How do you grip a surface where greasy and charged side chains sit side by side? This site on a cysteine methyltransferase from an Acidobacteriota bacterium mixes tryptophan and isoleucine with glutamate and arginine, across helices and loops. Our binder is a nanobody, and both chains are numbered sequentially.

The target: MDSAIIRNEIYRIVRKIPRGSVLSYGDIGRIVGTGPRQVAAAMRACPAGLPWHRVVGAGGTIRTPGEYAWIQRERLIAEGIRFRGRGFSYDLYRWKTGKYPH

The starting nanobody: QVQLVESGGGLVQAGDSLRLSCAASGLTFSRYSMGWFRQAPGREREFVASIRWNGETYYGTDSVKGRFAISRDNAKNTMYLQMNSLKPEDTAVYYCAAIKPSLSESDEAYWGQGTQVTVSS

Predicted complex (target, then binder):
Amino acid sequence: MDSAIIRNEIYRIVRKIPRGSVLSYGDIGRIVGTGPRQVAAAMRACPAGLPWHRVVGAGGTIRTPGEYAWIQRERLIAEGIRFRGRGFSYDLYRWKTGKYPH
Amino acid sequence: QVQLVESGGGLVQAGDSLRLSCAASGLTFSRYSMGWFRQAPGREREFVASIRWNGETYYGTDSVKGRFAISRDNAKNTMYLQMNSLKPEDTAVYYCAAIKPSLSESDEAYWGQGTQVTVSS
């Protein structure tokens, strides 16, 4: 599979994550047929305007570095996600799609 | 124009306390989340603490939790950092930052120029 095709599929999924919902790197990988490391690499090159803050680490963790961790946390809280310490309950806020939108 | 101005830094001895202030202008202060970052020479900027518009606080590491206390006074457009039991490893330039907590398209924070805190042993 062409890595650009996989990367574009990752961005298509990320663009559609609703406000107040999240997906993990691992869950995105399972949807597009790649591993979490390749999803993380795609997110480091993420185009402007994508809701990158809705992509989180396993179990509801913030994996972004430095000030972006603060920004991500603040945006997720503003969208209604309740943090407990450094993380939140992933299963409570995971995007529960019966179908992935087009 | 948004301005964030830190004050209250200085040279102190280990075990001392300092209170930093961040005076904000050019923004609707009560609608912003405010934060403190610090940067020691040769190191990356590190998150210290933040406080939301509603007073909810977060601290960056367990080493500052219990020693540092962040607060805000919306009537004075000022955020504070009370630093107790200071240690030499707290030596850094301390920066004030502000971000909107809304769904802003901007990923950038507003930053102050910093205030030096030096803790001698």
């Amino acid at each position: 599979m062409d890595s650009a095709i996989i990367r574009n599929e990752i961005y298509r999924i990320v663009r559609k994550i609703p406000r107040g919902s999240v997906l993990s790197y691992g869950d995105i990988g399972r949807i597009v047929g790649t591993g979490p490391r390749q999803v993380a690499a795609a997110m480091r090159a993420c185009p402007a305007g994508l809701p990158w803050h809705r992509v989180v680490g396993a179990g509801g963790t913030i994996r972004t570095p430095g000030e972006y961790a603060w920004i991500q946390r603040e945006r997720l809280i503003a969208e209604g996600i309740r943090f407990r310490g450094r993380g939140f309950s992933y299963d409570l806020y995971r995007w529960k799609t019966g179908k992935y939108p087009h | 124009q948004v301005q964030l101005v830190e004050s209250g830094g200085g040279l102190v001895q280990a075990g001392d306390s300092l209170r930093l202030s961040c005076a904000a202008s050019g923004l609707t202060f009560s609608r912003y989340s405010m934060g403190w970052f610090r940067q020691a020479p040769g190191r990356e900027r590190e998150f210290v603490a933040s406080i939301r518009w509603n007073g909810e606080t977060y601290y960056g590491t367990d080493s500052v939790k219990g020693r540092f206390a962040i607060s805000r006074d919306n009537a004075k457009n000022t955020m504070y950092l009370q630093m107790n039991s200071l240690k030499p490893e707290d030596t850094a330039v301390y920066y004030c930052a502000a971000i909107k907590p809304s769904l802003s398209e901007s990923d950038e924070a507003y930053w102050g120029q910093g205030t030096q805190v030096t803790v001698s042993s």

All structures and outcomes here are computed rather than measured, so real binding may differ.

At the start, the binder's F37, F47, S50, A97 and I99 surround target W70. Binder S33 and R52 engage target E74, and binder D62 pairs with target R86. Each step changes the running best, initially this starting nanobody.

## Step 1: I99->V and L103->F

With I99->V and L103->F, predicted binding deteriorates. In the binder's CDR3 loop, I99 rests on target W70, I71 and E74, and L103 on target R19. The variant cannot be placed reliably, so its contacts offer no explanation.

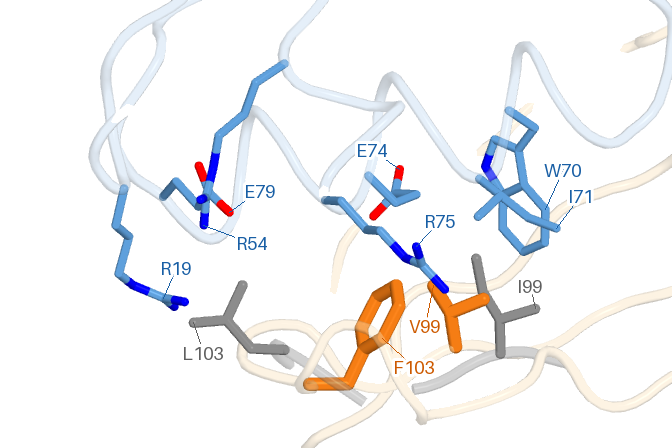
I99->V and L103->F near target R19, W70, I71 and E74, with old side chains gray, new ones orange and target residues blue. Here and below, any dashes link polar atoms that lie close in one sampled model; the text follows the consensus of the predictions, so the two can differ.

## Step 2: S106->V and A109->I

The S106->V, A109->I variant is expected to bind more readily than the running best. In CDR3, position 106 gives up a faint touch on target R75, while I109 reaches target E67 and I71, where alanine made no lasting contact. The extra nonpolar packing plausibly helps. Both changes carry forward.

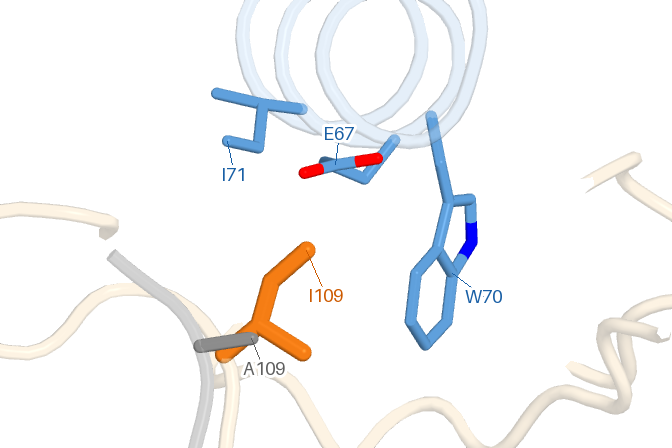
A109->I beside target E67, W70 and I71.

## Step 3: S50->Y and R52->M

S50->Y and R52->M make a far worse predicted binder, with no trustworthy pose. In CDR2, S50 sits against target W70, while R52 forms a salt bridge with target E74 and leans on I77. Methionine lacks the charge, and tyrosine may be too bulky.

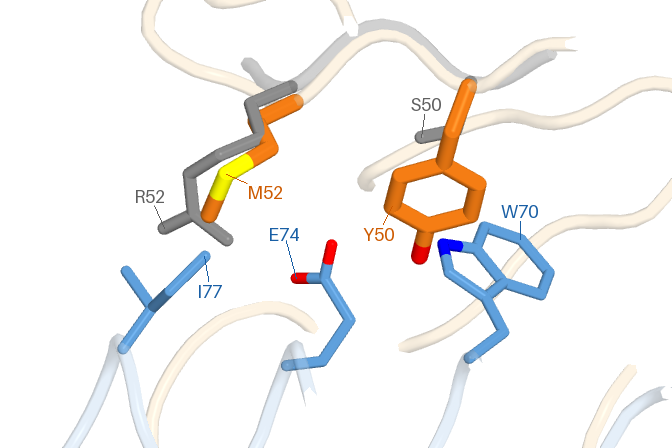
S50->Y and R52->M laid onto the earlier pose, with target W70, E74 and I77.

## Step 4: R52->K and P101->M

The takeaway for R52->K with P101->M: computed binding deteriorates sharply, and no clear pose emerges. Lysine keeps the charge facing target E74 but lacks arginine's flat, multipronged tip. CDR3's P101, which grazes target E74 and A78, may also stiffen the loop. Either loss could matter.

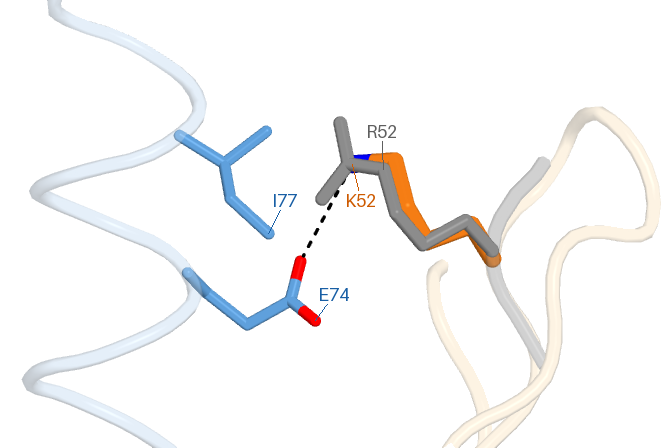
R52->K beside target E74 and I77.

## Step 5: I99->Y, E105->D and E108->K

With I99->Y, E105->D and E108->K in CDR3, predicted binding improves. Y99 keeps the contacts with target W70 and I71 and extends to E74. D105 gains a backbone hydrogen bond to target R75, while position 108 stays unengaged. Binder P101 also settles onto target E74 and A78, suggesting a snugger loop. All three changes carry forward.

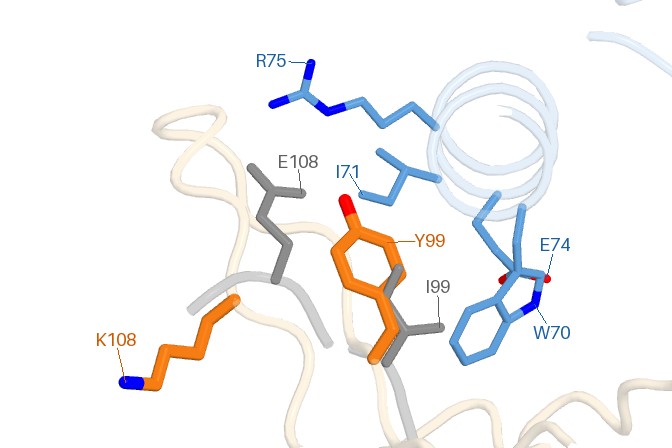
I99->Y and E108->K with target W70, I71, E74 and R75.

## Step 6: G35->R, Y99->W and I109->V

The G35->R, Y99->W, I109->V variant is expected to bind far less readily, and its placement is uncertain. G35 in CDR1 just brushes target W70, so arginine may not fit. The other changes resize two side chains that both cover target W70 and I71.

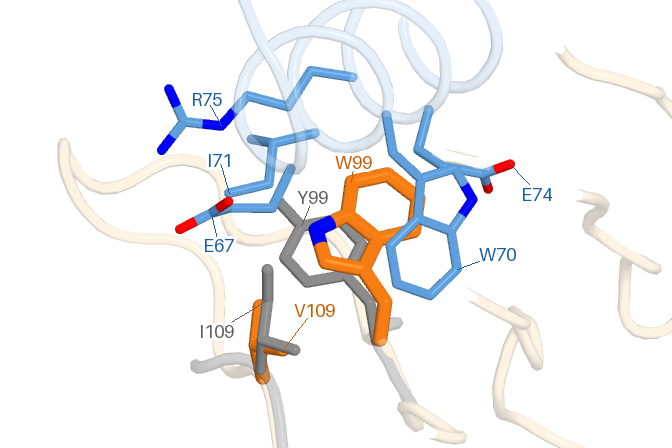
Y99->W and I109->V laid onto the earlier pose, with target E67, W70, I71 and E74.

## Step 7: S50->N and A98->N

S50->N and A98->N give a far worse modelled binder. N50 stays against target W70 and adds a hydrogen bond to E74, while CDR3 position 98 still only skims W70. Elsewhere, binder D62 loses its salt bridge to target R86, and P101 leaves target A78. Those losses may outweigh the new bond.

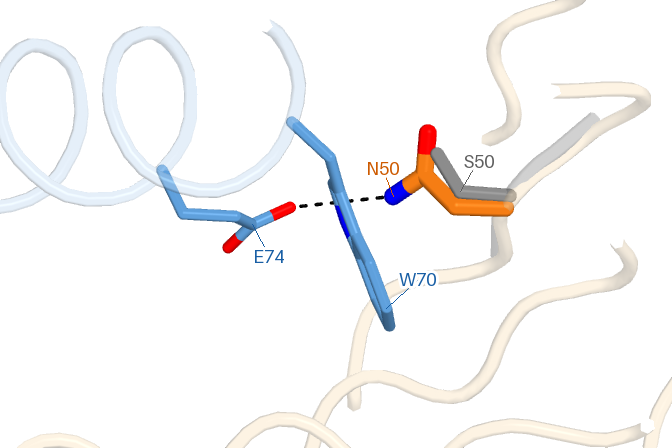
S50->N beside target W70 and E74.

## Step 8: R52->F and I109->L

For R52->F with I109->L, the takeaway is a steep fall in predicted binding. F52 lies against target R73 and I77 but cannot form the salt bridge to E74. L109 keeps target W70 and loses E67 and I71, a reminder that equal size does not mean equal shape.

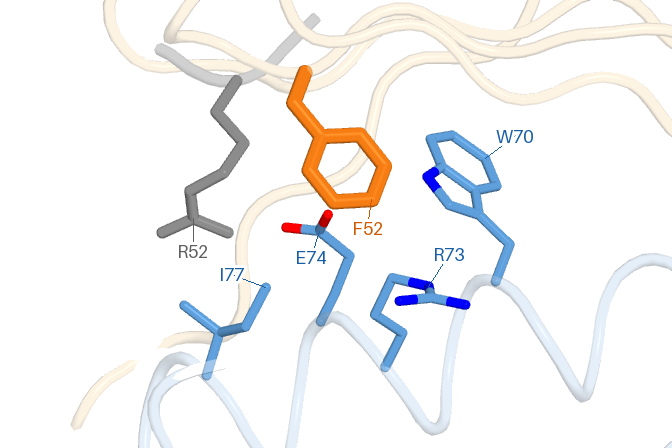
R52->F among target W70, R73, E74 and I77.

## Step 9: M34->W and D107->W

After M34->W and D107->W, computed binding weakens. CDR1 position 34 hardly meets target W70 either way. CDR3 position 107 trades its salt bridge with target R75 for packing against I71. Binder D105 takes over that bridge, but P101 loses target E74 and A78, hinting at an unfavorable loop rearrangement.

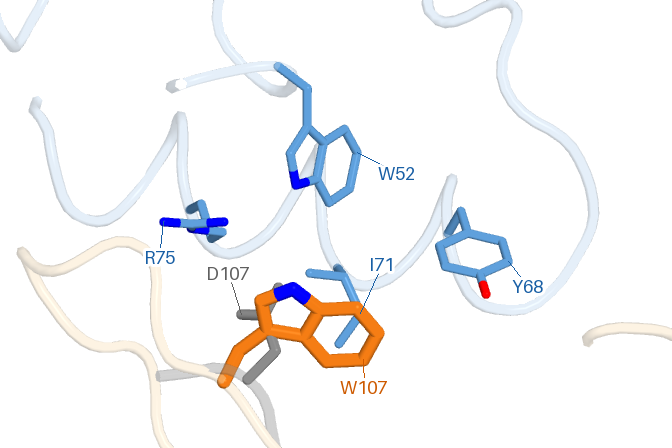
D107->W among target W52, Y68, I71 and R75.

## Step 10: P101->G and I109->V

The P101->G, I109->V variant is predicted to associate far less readily. Glycine gives up proline's contacts with target E74 and A78 and probably loosens CDR3. The shorter valine keeps target W70 and I71 but no longer reaches E67.

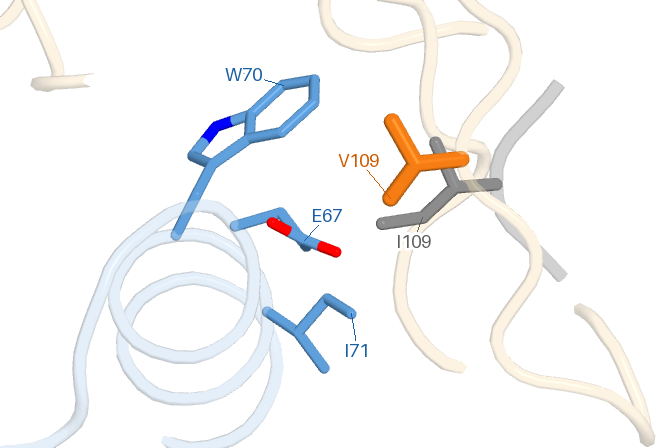
I109->V beside target E67, W70 and I71.

## Step 11: S33->K, D107->Q and I109->Y

S33->K, D107->Q and I109->Y yield a much poorer predicted binder, without a dependable pose. Together they put at risk CDR1's hydrogen bond to target E74, the salt bridge to target R75, and isoleucine's fit against target E67, W70 and I71.

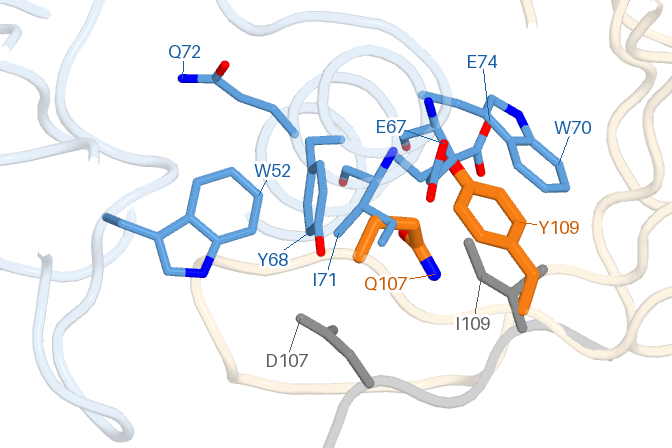
D107->Q and I109->Y laid onto the earlier pose, with target W52, E67, W70 and I71.

## Step 12: G35->Y, Y58->F and I109->L

The verdict on G35->Y, Y58->F and I109->L: modelled binding drops heavily. Y58 in CDR2, which lies against target R73 and R86, loses its hydroxyl. Tyrosine at 35 may crowd target W70, and leucine may again fit poorly, but there is no reliable pose to check.

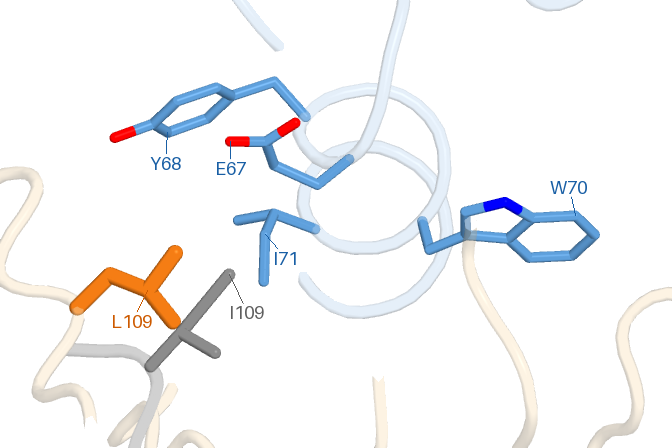
I109->L near target E67, Y68, W70 and I71.

## Step 13: S50->N and R52->H

With S50->N and R52->H, predicted binding deteriorates. Both new residues hydrogen-bond to target E74, and they keep their respective contacts with target W70 and I77. However, the salt bridge disappears and binder F47 loses target W70. Neutral hydrogen bonds may be an incomplete substitute for a charge pair.

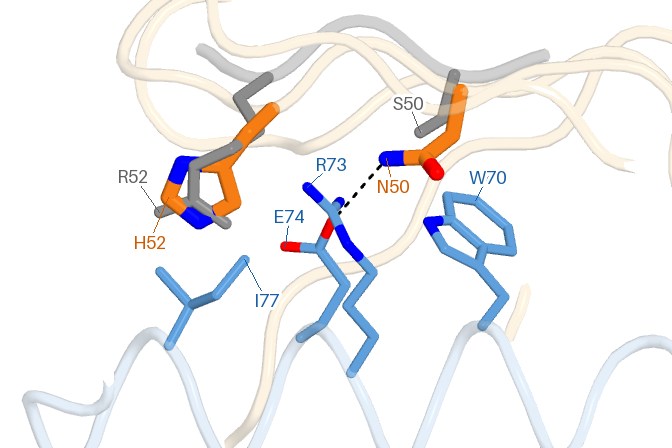
S50->N and R52->H with target W70, R73, E74 and I77.

## Step 14: L103->K and D105->L

The L103->K, D105->L variant is expected to bind more readily than the running best. Position 103 loses only a glancing contact with target R19. L105 exchanges the backbone hydrogen bond to target R75 for packing against the target's G49, L50 and P51, a nonpolar loop that plausibly suits leucine. Both changes carry forward.

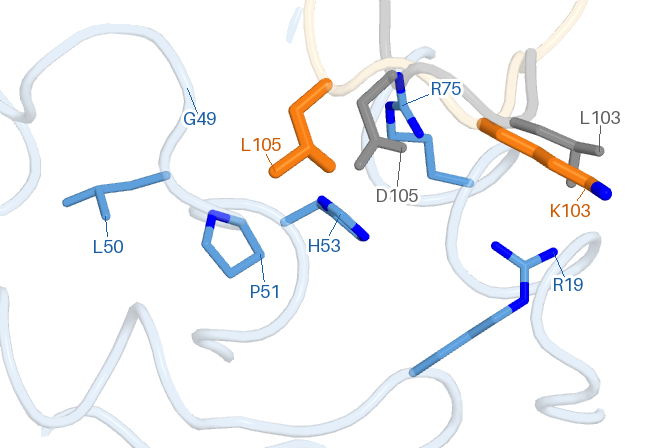
L103->K and D105->L with target R19, G49, L50, P51 and R75.

## Step 15: A97->N and L105->F

A97->N and L105->F make a far worse computed binder, and the pose shifts. CDR3 position 97 loses target W70, and F105 lands on target A40 instead of the loop. Binder S33 and S50 lose their hydrogen bonds to target E74 and W70, and binder F37 leaves target E67. A larger, polar side chain at 97 may be hard to accommodate against tryptophan.

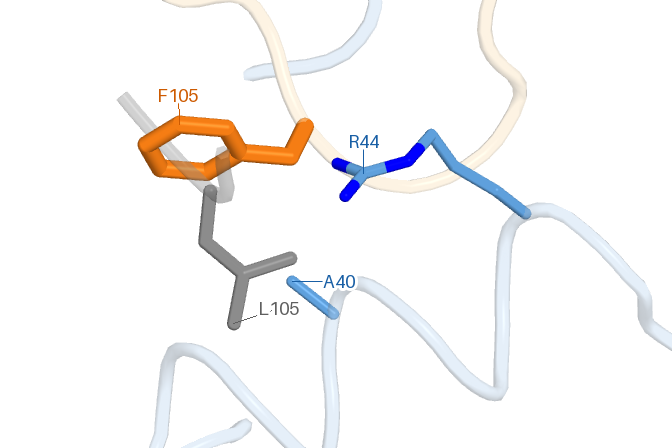
L105->F near target A40 and R44, with the old binder laid onto the new pose.

## Step 16: G35->S and L105->F

The takeaway for G35->S with L105->F: predicted binding holds about steady. S35 sits more fully against target W70, and F105 keeps the target loop while adding H53. Perhaps offsetting this, binder S50 loses its hydrogen bond to target W70, and P101 leaves target A78. Since phenylalanine is tolerated here, A97->N is the likelier culprit in step 15. The running best stays as it is.

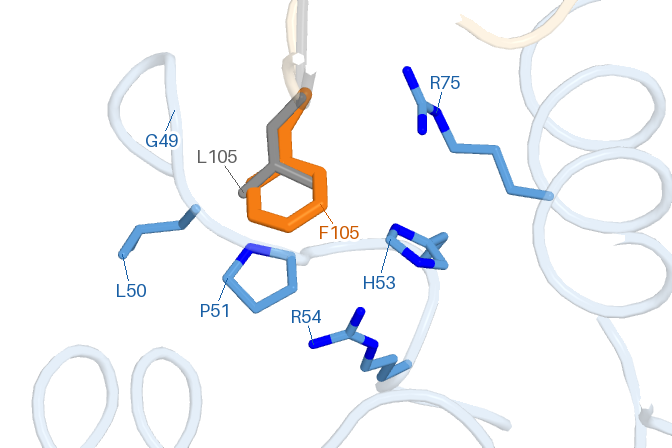
L105->F beside target G49, L50, P51 and H53.

## What this target wants

The overall best design comes from step 14 and carries I99->Y, L103->K, E105->L, S106->V, E108->K and A109->I. It is predicted to bind far better than the start, with moderate confidence in the interface.

Its sequence: QVQLVESGGGLVQAGDSLRLSCAASGLTFSRYSMGWFRQAPGREREFVASIRWNGETYYGTDSVKGRFAISRDNAKNTMYLQMNSLKPEDTAVYYCAAYKPSKSLVDKIYWGQGTQVTVSS

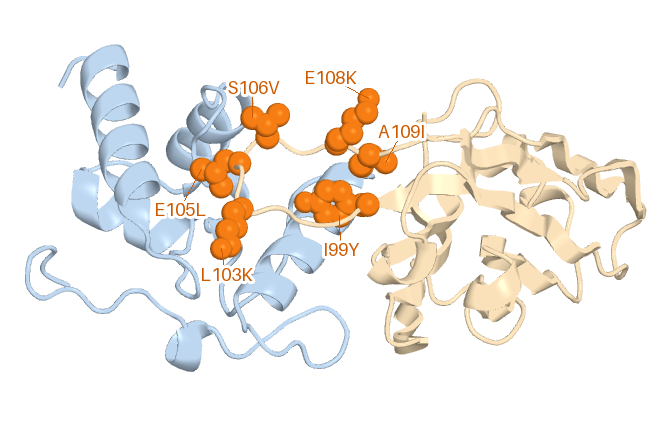
The final complex, with the target pale blue, the binder pale orange and side chains that differ from the start as orange spheres.

The predictions favor a close-fitting pocket around target W70: aromatic binder residues at 37, 47 and 99, small ones at 35, 50 and 97, and isoleucine at 109, which also spans target E67 and I71. Proline at 101 rests on the same helix, while leucine or perhaps phenylalanine at 105 covers the target's G49 to P51 loop.

Around that core, they favor matched charges: binder R52 with target E74, supported by binder S33, and binder D107, D62 and R45 with target R75, R86 and E67, respectively.

Because changes come in groups, single-position lessons remain inferences. Still, the predictions argue against crowding the small pocket positions, replacing R52, P101 or I109, and trading a salt bridge for extra packing.